Mutating an antibody Fv against a Dialister acyl carrier protein

The target was an acyl carrier protein from Dialister: MQDKIADLLKDINGKDRISDFNMDLFENDMLDSLGIAQLVAALEENFNIEIDPEDILPENFSTINEISALVRKYMA

The starting Fv, numbered sequentially along each chain, was: VH: QVQLVESGPALVKPTQTLTLTCSFSGFSLSTSGIGVSWIRQPPGKALEWLALIDYKDRKLYSSSLKTRLTISKDTSKSQVVLTMTNMDPVDTATYYCARAAQDIENIEILYDLWGRGTLVTVSS VL: QPVLTQPPSASGTPGQRVTISCSGSSSFIAGNNISWYQQVPGTAPKLLIYGNSQRPSGVPDRFSGSKSATSASLAISGLQSEDEADYYCAALDVRLIQPTVFGGGTKLTVL

In silico complex, binder last:
């Protein structure tokens, strides 16, 4: 799951694929407000989920591991 | 002096292409989290967001107008250009450019600085 | 249907408190923080409130914002004649990946 999220982030930001899944994405300019919107759309499409708007919070997107935890909430 | 100024024609005929230039000073489109949006307002009507270009060269367009809009930037000249094709009298509006600032903590884009606007009238 | 709905007008007298609403679906309001812009007639808009309730430097504390389940509100206490303006709510639309959706605007008249 984390590897697929890293691929989606690479597609969104056009940068090198992230290997450290605990790296802070905001501090490293890998994700911002527009990036979160793009990523939510990509996650919903690629994992066939519908993320609750109340879960669209910065703390859920700070690392690949946090994004993975968010997606897992909706898959089972 | 931090400012944006819109320039372009005051009068455009129907079907013509509108080109607007936003010239800004006191900030850079190289700065992380910074962009420029175009926003229009028909006389007596609501604000309508048109397009954004940002520091990562991301280009976003209003879904209803995207086939008619093109946005570009020249960071060295501190300019953003909007082109809108096939102008119609309903496109008569004041056109603003505004600095777009990312607020990640609130997941917002905020317009903390606006140009004075330029009125574009579309009439035969 | 507009994503954000505002009453077209509001009014009050000097010294009163006035509230302007900004309504949307419960899912939109829950998922998005709301900003507010003031537009004095003949001028460009000015950022007034962001993050539902935060004021930029230079905005008087008589302007306040709040959000509930289906709406956001702008409150103006101690109403002054210079507060006569159009007020717009706005948000980033995460679902449409749209940086800004504006409400229809509210014309505030100070009687």
């Amino acid at each position: 799951m984390q590897d697929k999220i890293a691929d989606l982030l690479k597609d969104i930001n056009g940068k090198d694929r992230i290997s450290d899944f605990n790296m802070d994405l905001f501090e490293n300019d890998m994700l911002d407000s527009l990036g979160i919107a793009q990523l939510v759309a990509a996650l919903e499409e690629n994992f066939n989920i519908e993320i609750d708007p109340e879960d669209i919070l910065p703390e859920n997107f700070s690392t690949i591991n946090e994004i993975s935890a968010l997606v897992r909430k909706y898959m089972a | 002096q931090v400012q944006l100024v819109e320039s372009g024609p005051a009068l455009v005929k129907p079907t013509q292409t509108l080109t607007l230039t936003c010239s800004f000073s006191g900030f850079s489109l190289s700065t992380s989290g910074i962009g420029v949006s175009w926003i229009r307002q028909p006389p007596g009507k609501a604000l309508e967001w048109l397009a954004l270009i940002d520091y990562k060269d991301r280009k976003l367009y209003s879904s209803s107008l995207k086939t008619r809009l093109t946005i570009s930037k020249d960071t060295s000249k501190s300019q953003v250009v909007l082109t809108m094709t096939n102008m119609d009298p309903v496109d008569t509006a004041t056109y603003y450019c505004a600095r777009a600032a990312q607020d990640i903590e609130n997941i917002e884009i905020l317009y903390d600085l606006w140009g004075r606007g330029t009125l574009v009238t579309v009439s035969s | 249907q507009p994503v954000l709905t505002q009453p077209p007008s509001a009014s009050g007298t000097p010294g009163q408190r006035v509230t302007i609403s900004c309504s949307g679906s419960s899912s939109f309001i829950a998922g998005n923080n709301i900003s507010w812009y003031q537009q004095v007639p003949g001028t460009a808009p000015k950022l007034l409130i962001y993050g539902n309730s935060q004021r930029p430097s230079g905005v008087p504390d008589r302007f306040s914002g709040s959000k509930s389940a289906t709406s956001a509100s702008l409150a103006i206490s101690g109403l002054q004649s210079e507060d006569e303006a159009d007020y717009y709510c706005a948000a980033l639309d995460v679902r449409l990946i749209q940086p800004t959706v504006f409400g229809g605007g509210t014309k505030l008249t100070v009687l």

All structures and effects described here were computed by modelling the interface, and none was measured.

1. Light R95K changed an arginine in CDR-L3 that formed a salt bridge with target E44 and a hydrogen bond to the backbone of target I51. The mutant was a better predicted binder and became the parent. Lysine kept both interactions and also lay against target P53. Its slimmer tip may have fitted this site more easily while still supplying the positive charge.

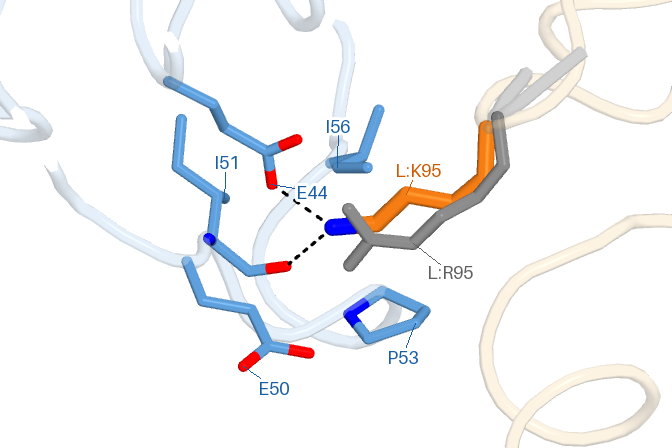
Light R95K, with the old side chain in gray, the new one in orange, and target E44, I51 and P53 in blue. The close-ups each come from a single predicted structure, whose polar contacts are dashed; some don't hold up in repeat predictions, and the text doesn't count them.

2. Light V94Q replaced the neighboring valine, which rested on target A37, V40 and I56. Predicted affinity was much lower, and the parent was kept. Glutamine reached only I56, while light I97 lost target A37 and Q38 and light P99 lost target L34. A polar amide probably suited this nonpolar patch poorly and unsettled the rest of the loop.

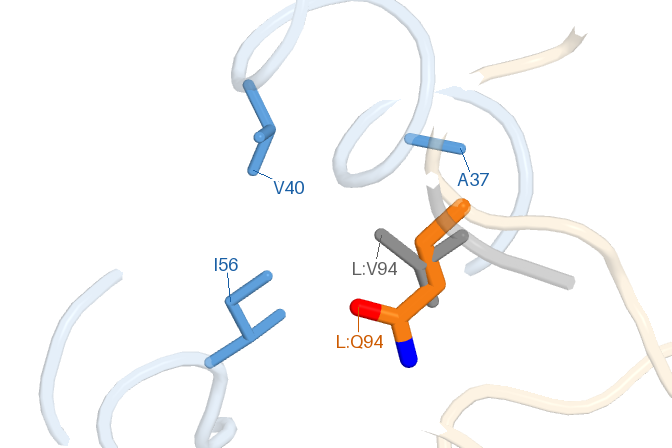
Light V94Q beside target A37, V40 and I56.

3. Heavy E108N/light V94M altered the same valine along with a CDR-H3 glutamate whose backbone hydrogen-bonded to target S33. Predicted affinity was essentially unchanged, so the parent stayed. Asparagine preserved the backbone bond, which needs no particular side chain. Methionine covered the valine's patch and extended to target I36, suggesting that a longer side chain could fit here if it was nonpolar.

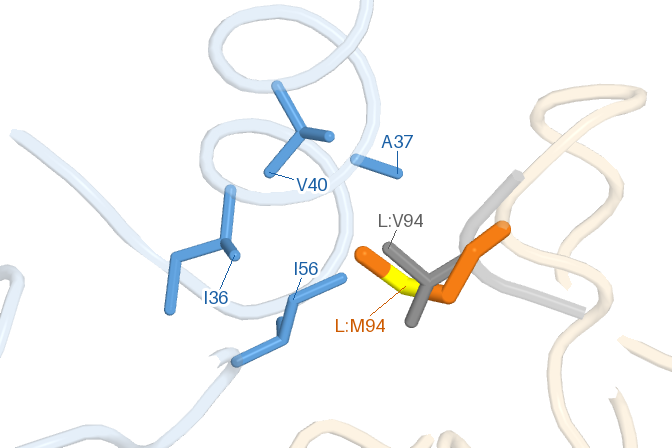
Light V94M beside target I36, A37, V40 and I56.

4. Light V94N put a small amide in place of the valine against target A37, V40 and I56. This was predicted to weaken binding severely and was discarded. Like glutamine, asparagine retained only I56, and light I97 and P99 again lost their contacts. Since asparagine is close to valine in size, polarity was the likelier problem.

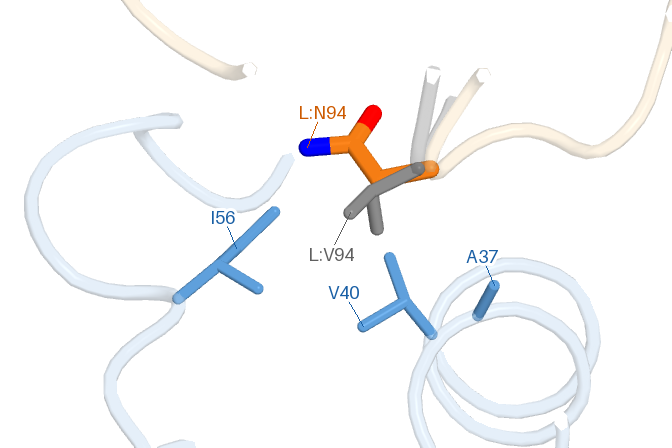
Light V94N with target A37, V40 and I56.

5. Heavy K56N/L60I/E108N changed a CDR-H2 lysine close to target K15, a leucine against target L34, and the glutamate backbone-bonded to target S33. The combination was expected to enhance affinity and became the parent. Heavy N56 only grazed K15, heavy I60 brushed target L34 and Q38, and heavy N108 kept the backbone bond. Relief of repulsion between the lysines was plausible, as was a benefit from removing a negative charge near an acidic target, but no mutation was tested alone.

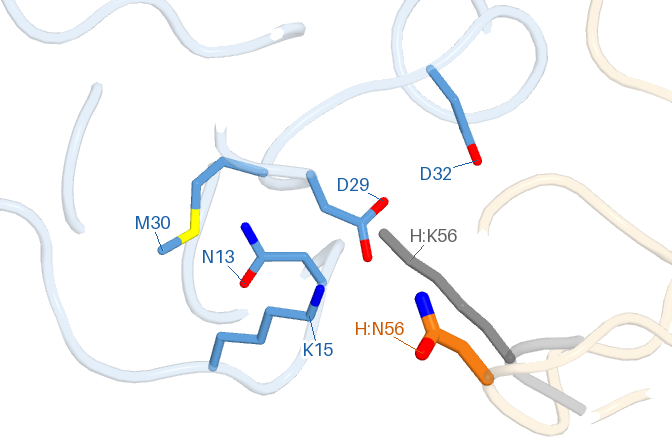
Heavy K56N near target N13, K15, D29 and D32.

6. Heavy S32G/R58H/I60N removed a serine hydrogen-bonded to target D29, the isoleucine near target L34, and an arginine that paired with target D32, leaned on L34 and hydrogen-bonded to target Q38. The variant was about as good a predicted binder as the parent, which was retained. Glycine made no stable contact, histidine turned to target N13 and bonded to its backbone, and asparagine lay against L34. These new contacts may have offset the lost salt bridge.

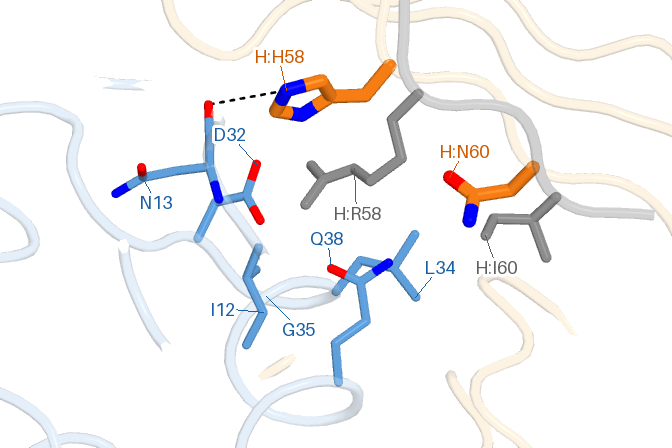
Heavy R58H/I60N among target N13, D32, L34 and Q38.

7. Heavy S32G/Q102E/I104L changed the serine bonded to target D29, a glutamine that touched target D32 and hydrogen-bonded to target S33, and an isoleucine against target F26 and D32. Predicted affinity held level, and the parent remained. Leucine reproduced the isoleucine's contacts, as might be expected of a similar hydrophobe. Glutamate kept the bonds to S33 but brought a like charge near D32, and heavy D103 lost its backbone bond to S33. The contacts did not explain why this carried no net cost.

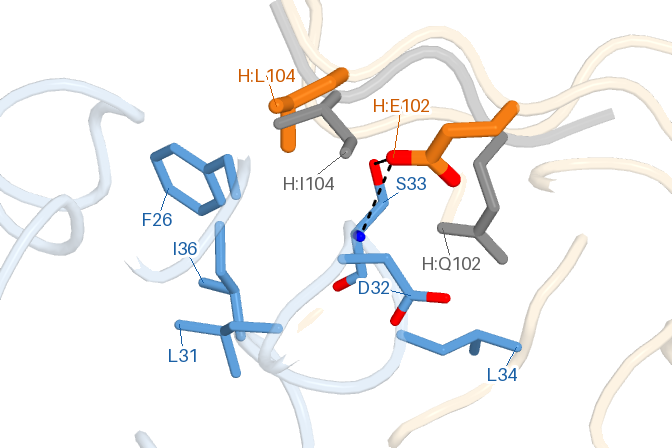
Heavy Q102E/I104L beside target F26, D32 and S33.

8. Light V94A trimmed the valine that covered target A37, V40 and I56. The mutation was predicted to impair binding and was dropped. Alanine still met A37 and I56 but no longer reached V40. Being nonpolar apparently spared it the larger penalty of the amides, yet a methyl group seemed too small to fill the site.

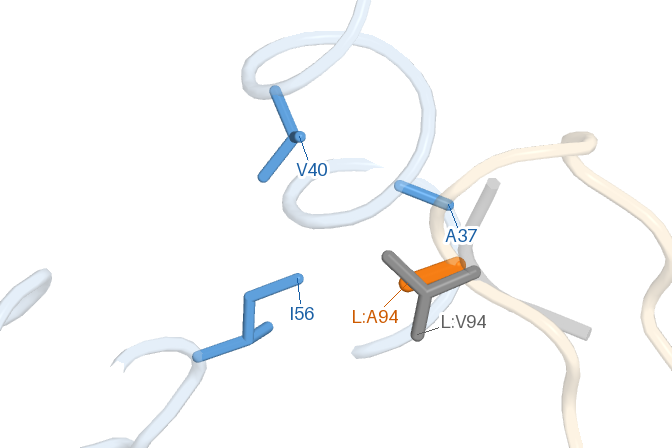
Light V94A facing target A37, V40 and I56.

9. Heavy S32Q/Y55S with light V94N changed a serine and a tyrosine that both hydrogen-bonded to target D29, plus the valine on the nonpolar patch. The result was a poorer predicted binder, and the parent stood. Heavy Q32 touched D29 without the bond, heavy S55 made no lasting contact, and light N94 only skimmed target A37. Light K95 also lost its bond to the backbone of target I51. Given round 4, the asparagine was the likeliest cause, although the heavy mutations could have contributed.

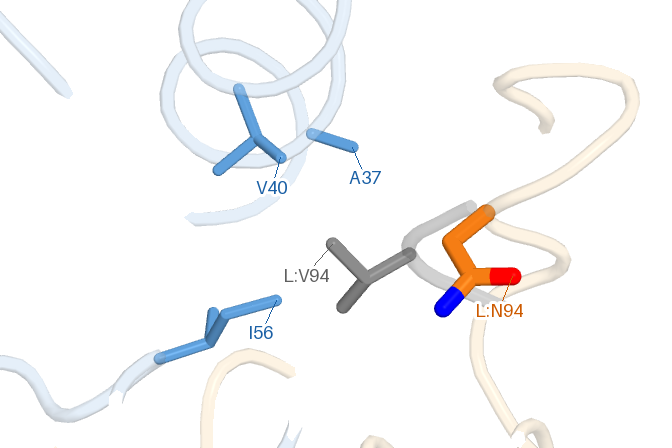
Light V94N near target A37, V40 and I56.

10. Heavy I60L with light K95R/I97G restored the original residues near target L34 and E44, and removed an isoleucine side chain lying across target A37 and Q38. Predicted affinity was lower, so the set was not kept. Leucine regained contact with L34 and arginine made the same polar interactions as lysine, but glycine hardly reached A37. Both the lost nonpolar cover and the reversal of round 1 probably mattered.

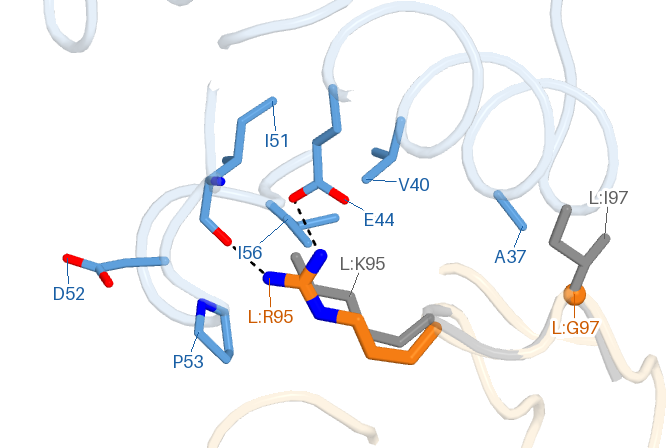
Light K95R/I97G with target A37, E44, I51 and P53.

11. Heavy Y55H/N56K with light S27R changed the tyrosine bonded to target D29, the asparagine near target K15, and a CDR-L1 serine at the edge of target P53. No real change in binding was predicted, and the parent was kept. Light R27 formed a salt bridge with target E50 and lay against P53, whereas heavy H55 and K56 made only glancing contacts. A gain on one side may have balanced a loss on the other, or these exposed positions may simply have mattered little.

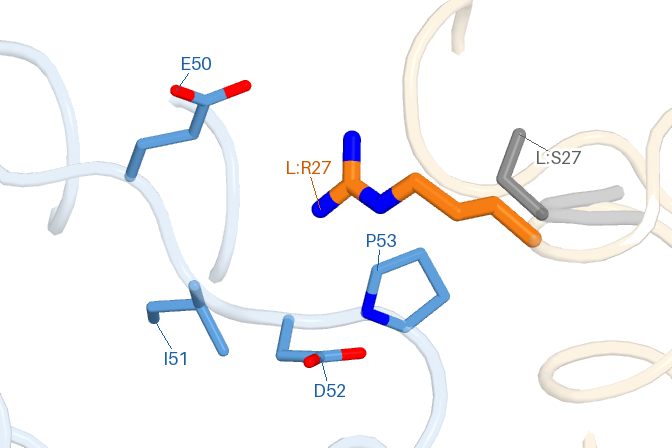
Light S27R beside target E50 and P53.

12. Heavy I60Y/I107M replaced the isoleucine near target L34 and Q38 and a CDR-H3 isoleucine nestled among target S33, I36, I56, L57 and P58. The pair was expected to reduce affinity and was set aside. Tyrosine contacted L34 and hydrogen-bonded to Q38, although heavy R58 lost its own contact with L34. Methionine gave up I56 and L57. The branched isoleucine probably filled that hollow better, but crowding by the tyrosine could not be excluded.

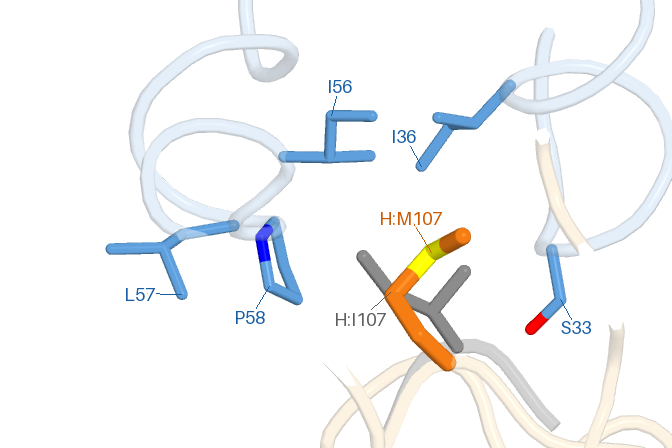
Heavy I107M among target S33, I36, I56, L57 and P58.

13. Heavy N108E with light K95R/I97N restored the original residues bonded to target S33 and E44, and replaced the isoleucine across target A37 and Q38. This was a far poorer predicted binder, leaving the parent in place. The restored residues kept those bonds, but light N97 only brushed target L34, A37 and Q38, and several heavy contacts around target D29 and S33 shifted. As in round 10, losing a hydrophobe at light 97 probably hurt, although its effect was mixed with the reversions.

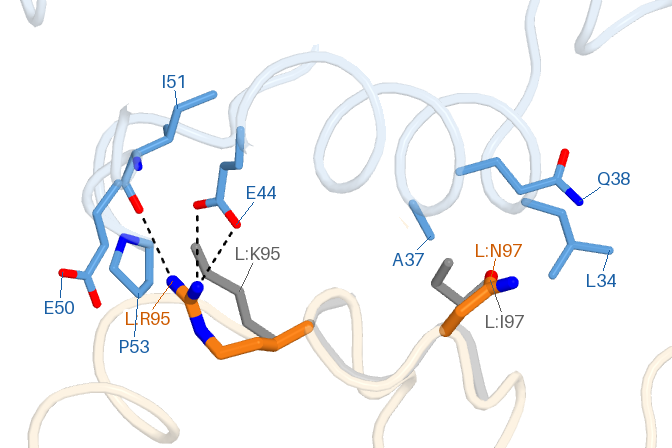
Light K95R/I97N with target L34, A37, Q38, E44 and I51.

14. Heavy Y55L replaced the tyrosine that lay against target D29 and hydrogen-bonded to it. Predicted affinity was about the same, and the parent was unchanged. Leucine had no persistent target contact, and heavy Q102 lost a hydrogen bond to target S33. The tyrosine's bond apparently contributed little here, perhaps because water can satisfy an exposed aspartate just as well.

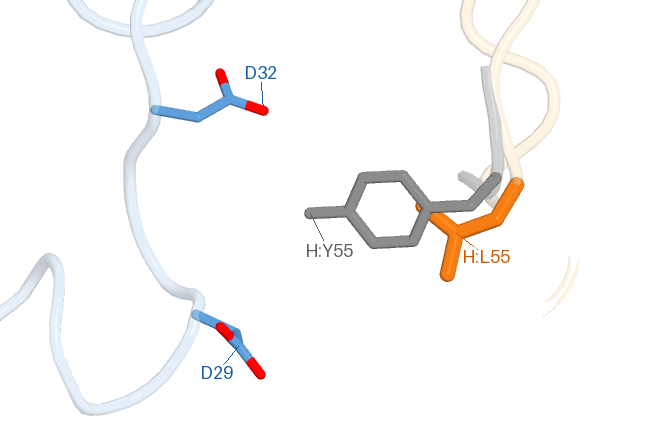
Heavy Y55L near target D29 and D32.

15. Heavy S32N/R58Q/I107W changed the serine bonded to target D29, the arginine paired with target D32, and the isoleucine in the hollow around target I36 and L57. It was predicted to impair binding greatly and was rejected. The complex could not be modelled reliably, so no new contacts could be assigned. Round 6 had tolerated other replacements at heavy 32 and 58, making the bulky tryptophan the leading suspect, though an unproven one.

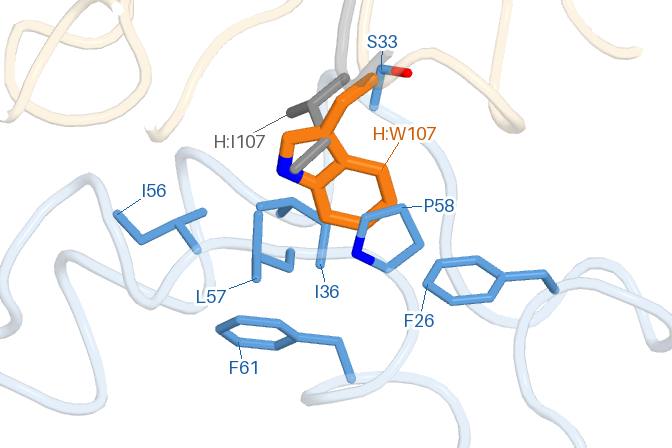
Heavy I107W with target F26, I36, I56, L57 and P58, in an uncertain placement.

16. Heavy G33L/Q102H changed a CDR-H1 glycine with no stable target contact and the glutamine that touched target D32 and bonded to target S33. The pair was predicted to strengthen binding and became the parent. Histidine lay against target D32, S33 and L34 and kept the bond to the S33 backbone, while leucine just reached D32. Heavy L52 gained contact with L34, and heavy Y55 switched from target D29 to D32. Closer packing around this stretch was the likely benefit, but neither mutation could be credited alone.

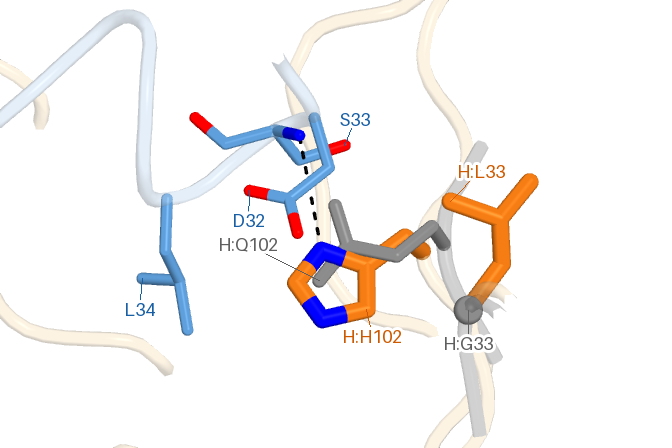
Heavy G33L/Q102H beside target D32, S33 and L34.

17. Heavy L33I exchanged the new leucine, which lightly touched target D32, for its isomer. Predicted affinity fell, and leucine was retained. Isoleucine grazed target D29 and D32, while heavy S32 lost its bond to D29 and heavy Y55 no longer lay against D32. Branching nearer the backbone may have displaced these neighbors, suggesting that heavy 33 acted mainly by shaping its surroundings.

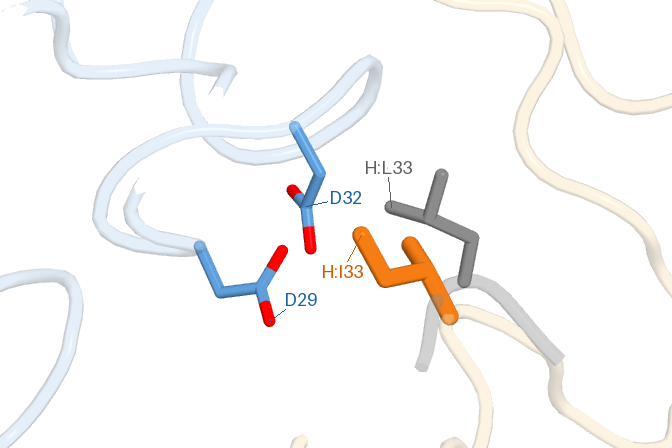
Heavy L33I near target D29 and D32.

18. Heavy L52F with light I97V changed a leucine against target L34 and the isoleucine across target A37 and Q38. The pair was predicted to leave binding much as it was, so the parent was kept. Both new residues preserved those contacts. Unlike glycine or asparagine, valine apparently still offered enough nonpolar surface at light 97.

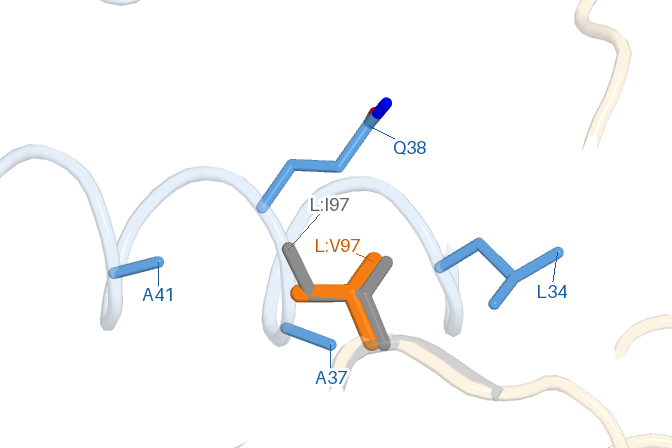
Light I97V beside target L34, A37 and Q38.

The best design came from round 16 and carried heavy G33L/K56N/L60I/Q102H/E108N and light R95K. It was a far better predicted binder than the starting Fv, with a confidently modelled interface. Its sequence was: VH: QVQLVESGPALVKPTQTLTLTCSFSGFSLSTSLIGVSWIRQPPGKALEWLALIDYNDRKIYSSSLKTRLTISKDTSKSQVVLTMTNMDPVDTATYYCARAAHDIENINILYDLWGRGTLVTVSS VL: QPVLTQPPSASGTPGQRVTISCSGSSSFIAGNNISWYQQVPGTAPKLLIYGNSQRPSGVPDRFSGSKSATSASLAISGLQSEDEADYYCAALDVKLIQPTVFGGGTKLTVL

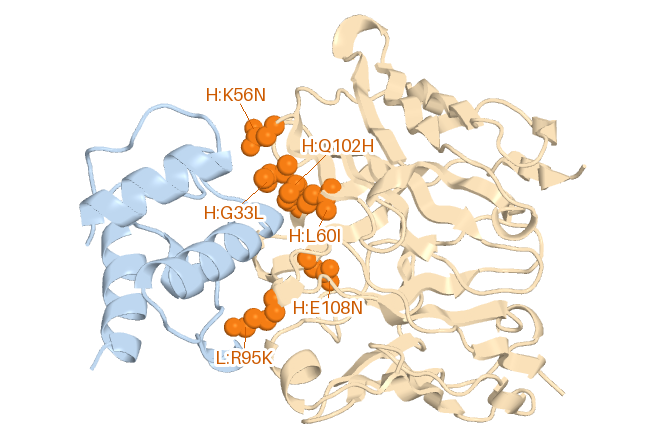
The final complex, with the target in pale blue, the binder in pale orange, and side chains that differ from the start as orange spheres.

Overall, the predictions favored nonpolar cover of the target's helical surface. Light 94 needed a hydrophobe such as valine or methionine over target A37 and I56. Light 97 did best with isoleucine or valine across target A37 and Q38, and heavy 107 with isoleucine against target I36, I56, L57 and P58. The evidence for these last two positions came only from combined mutations.

Around target D32, S33 and L34, the predictions favored heavy H102 together with heavy L33, backed by CDR-H3 backbone bonds to S33 and nonpolar side chains surrounding L34. Heavy 104 accepted isoleucine or leucine against target F26. Opposite target E44, lysine was preferred to arginine at light 95. The polar contacts of heavy S32, Y55 and R58 appeared more replaceable, and an added salt bridge at the rim brought no net gain in the one combination tried.

The predictions argued most clearly against amides or alanine at light 94 and isoleucine at heavy 33. More tentatively, they disfavored glycine or asparagine at light 97 and methionine or tryptophan at heavy 107.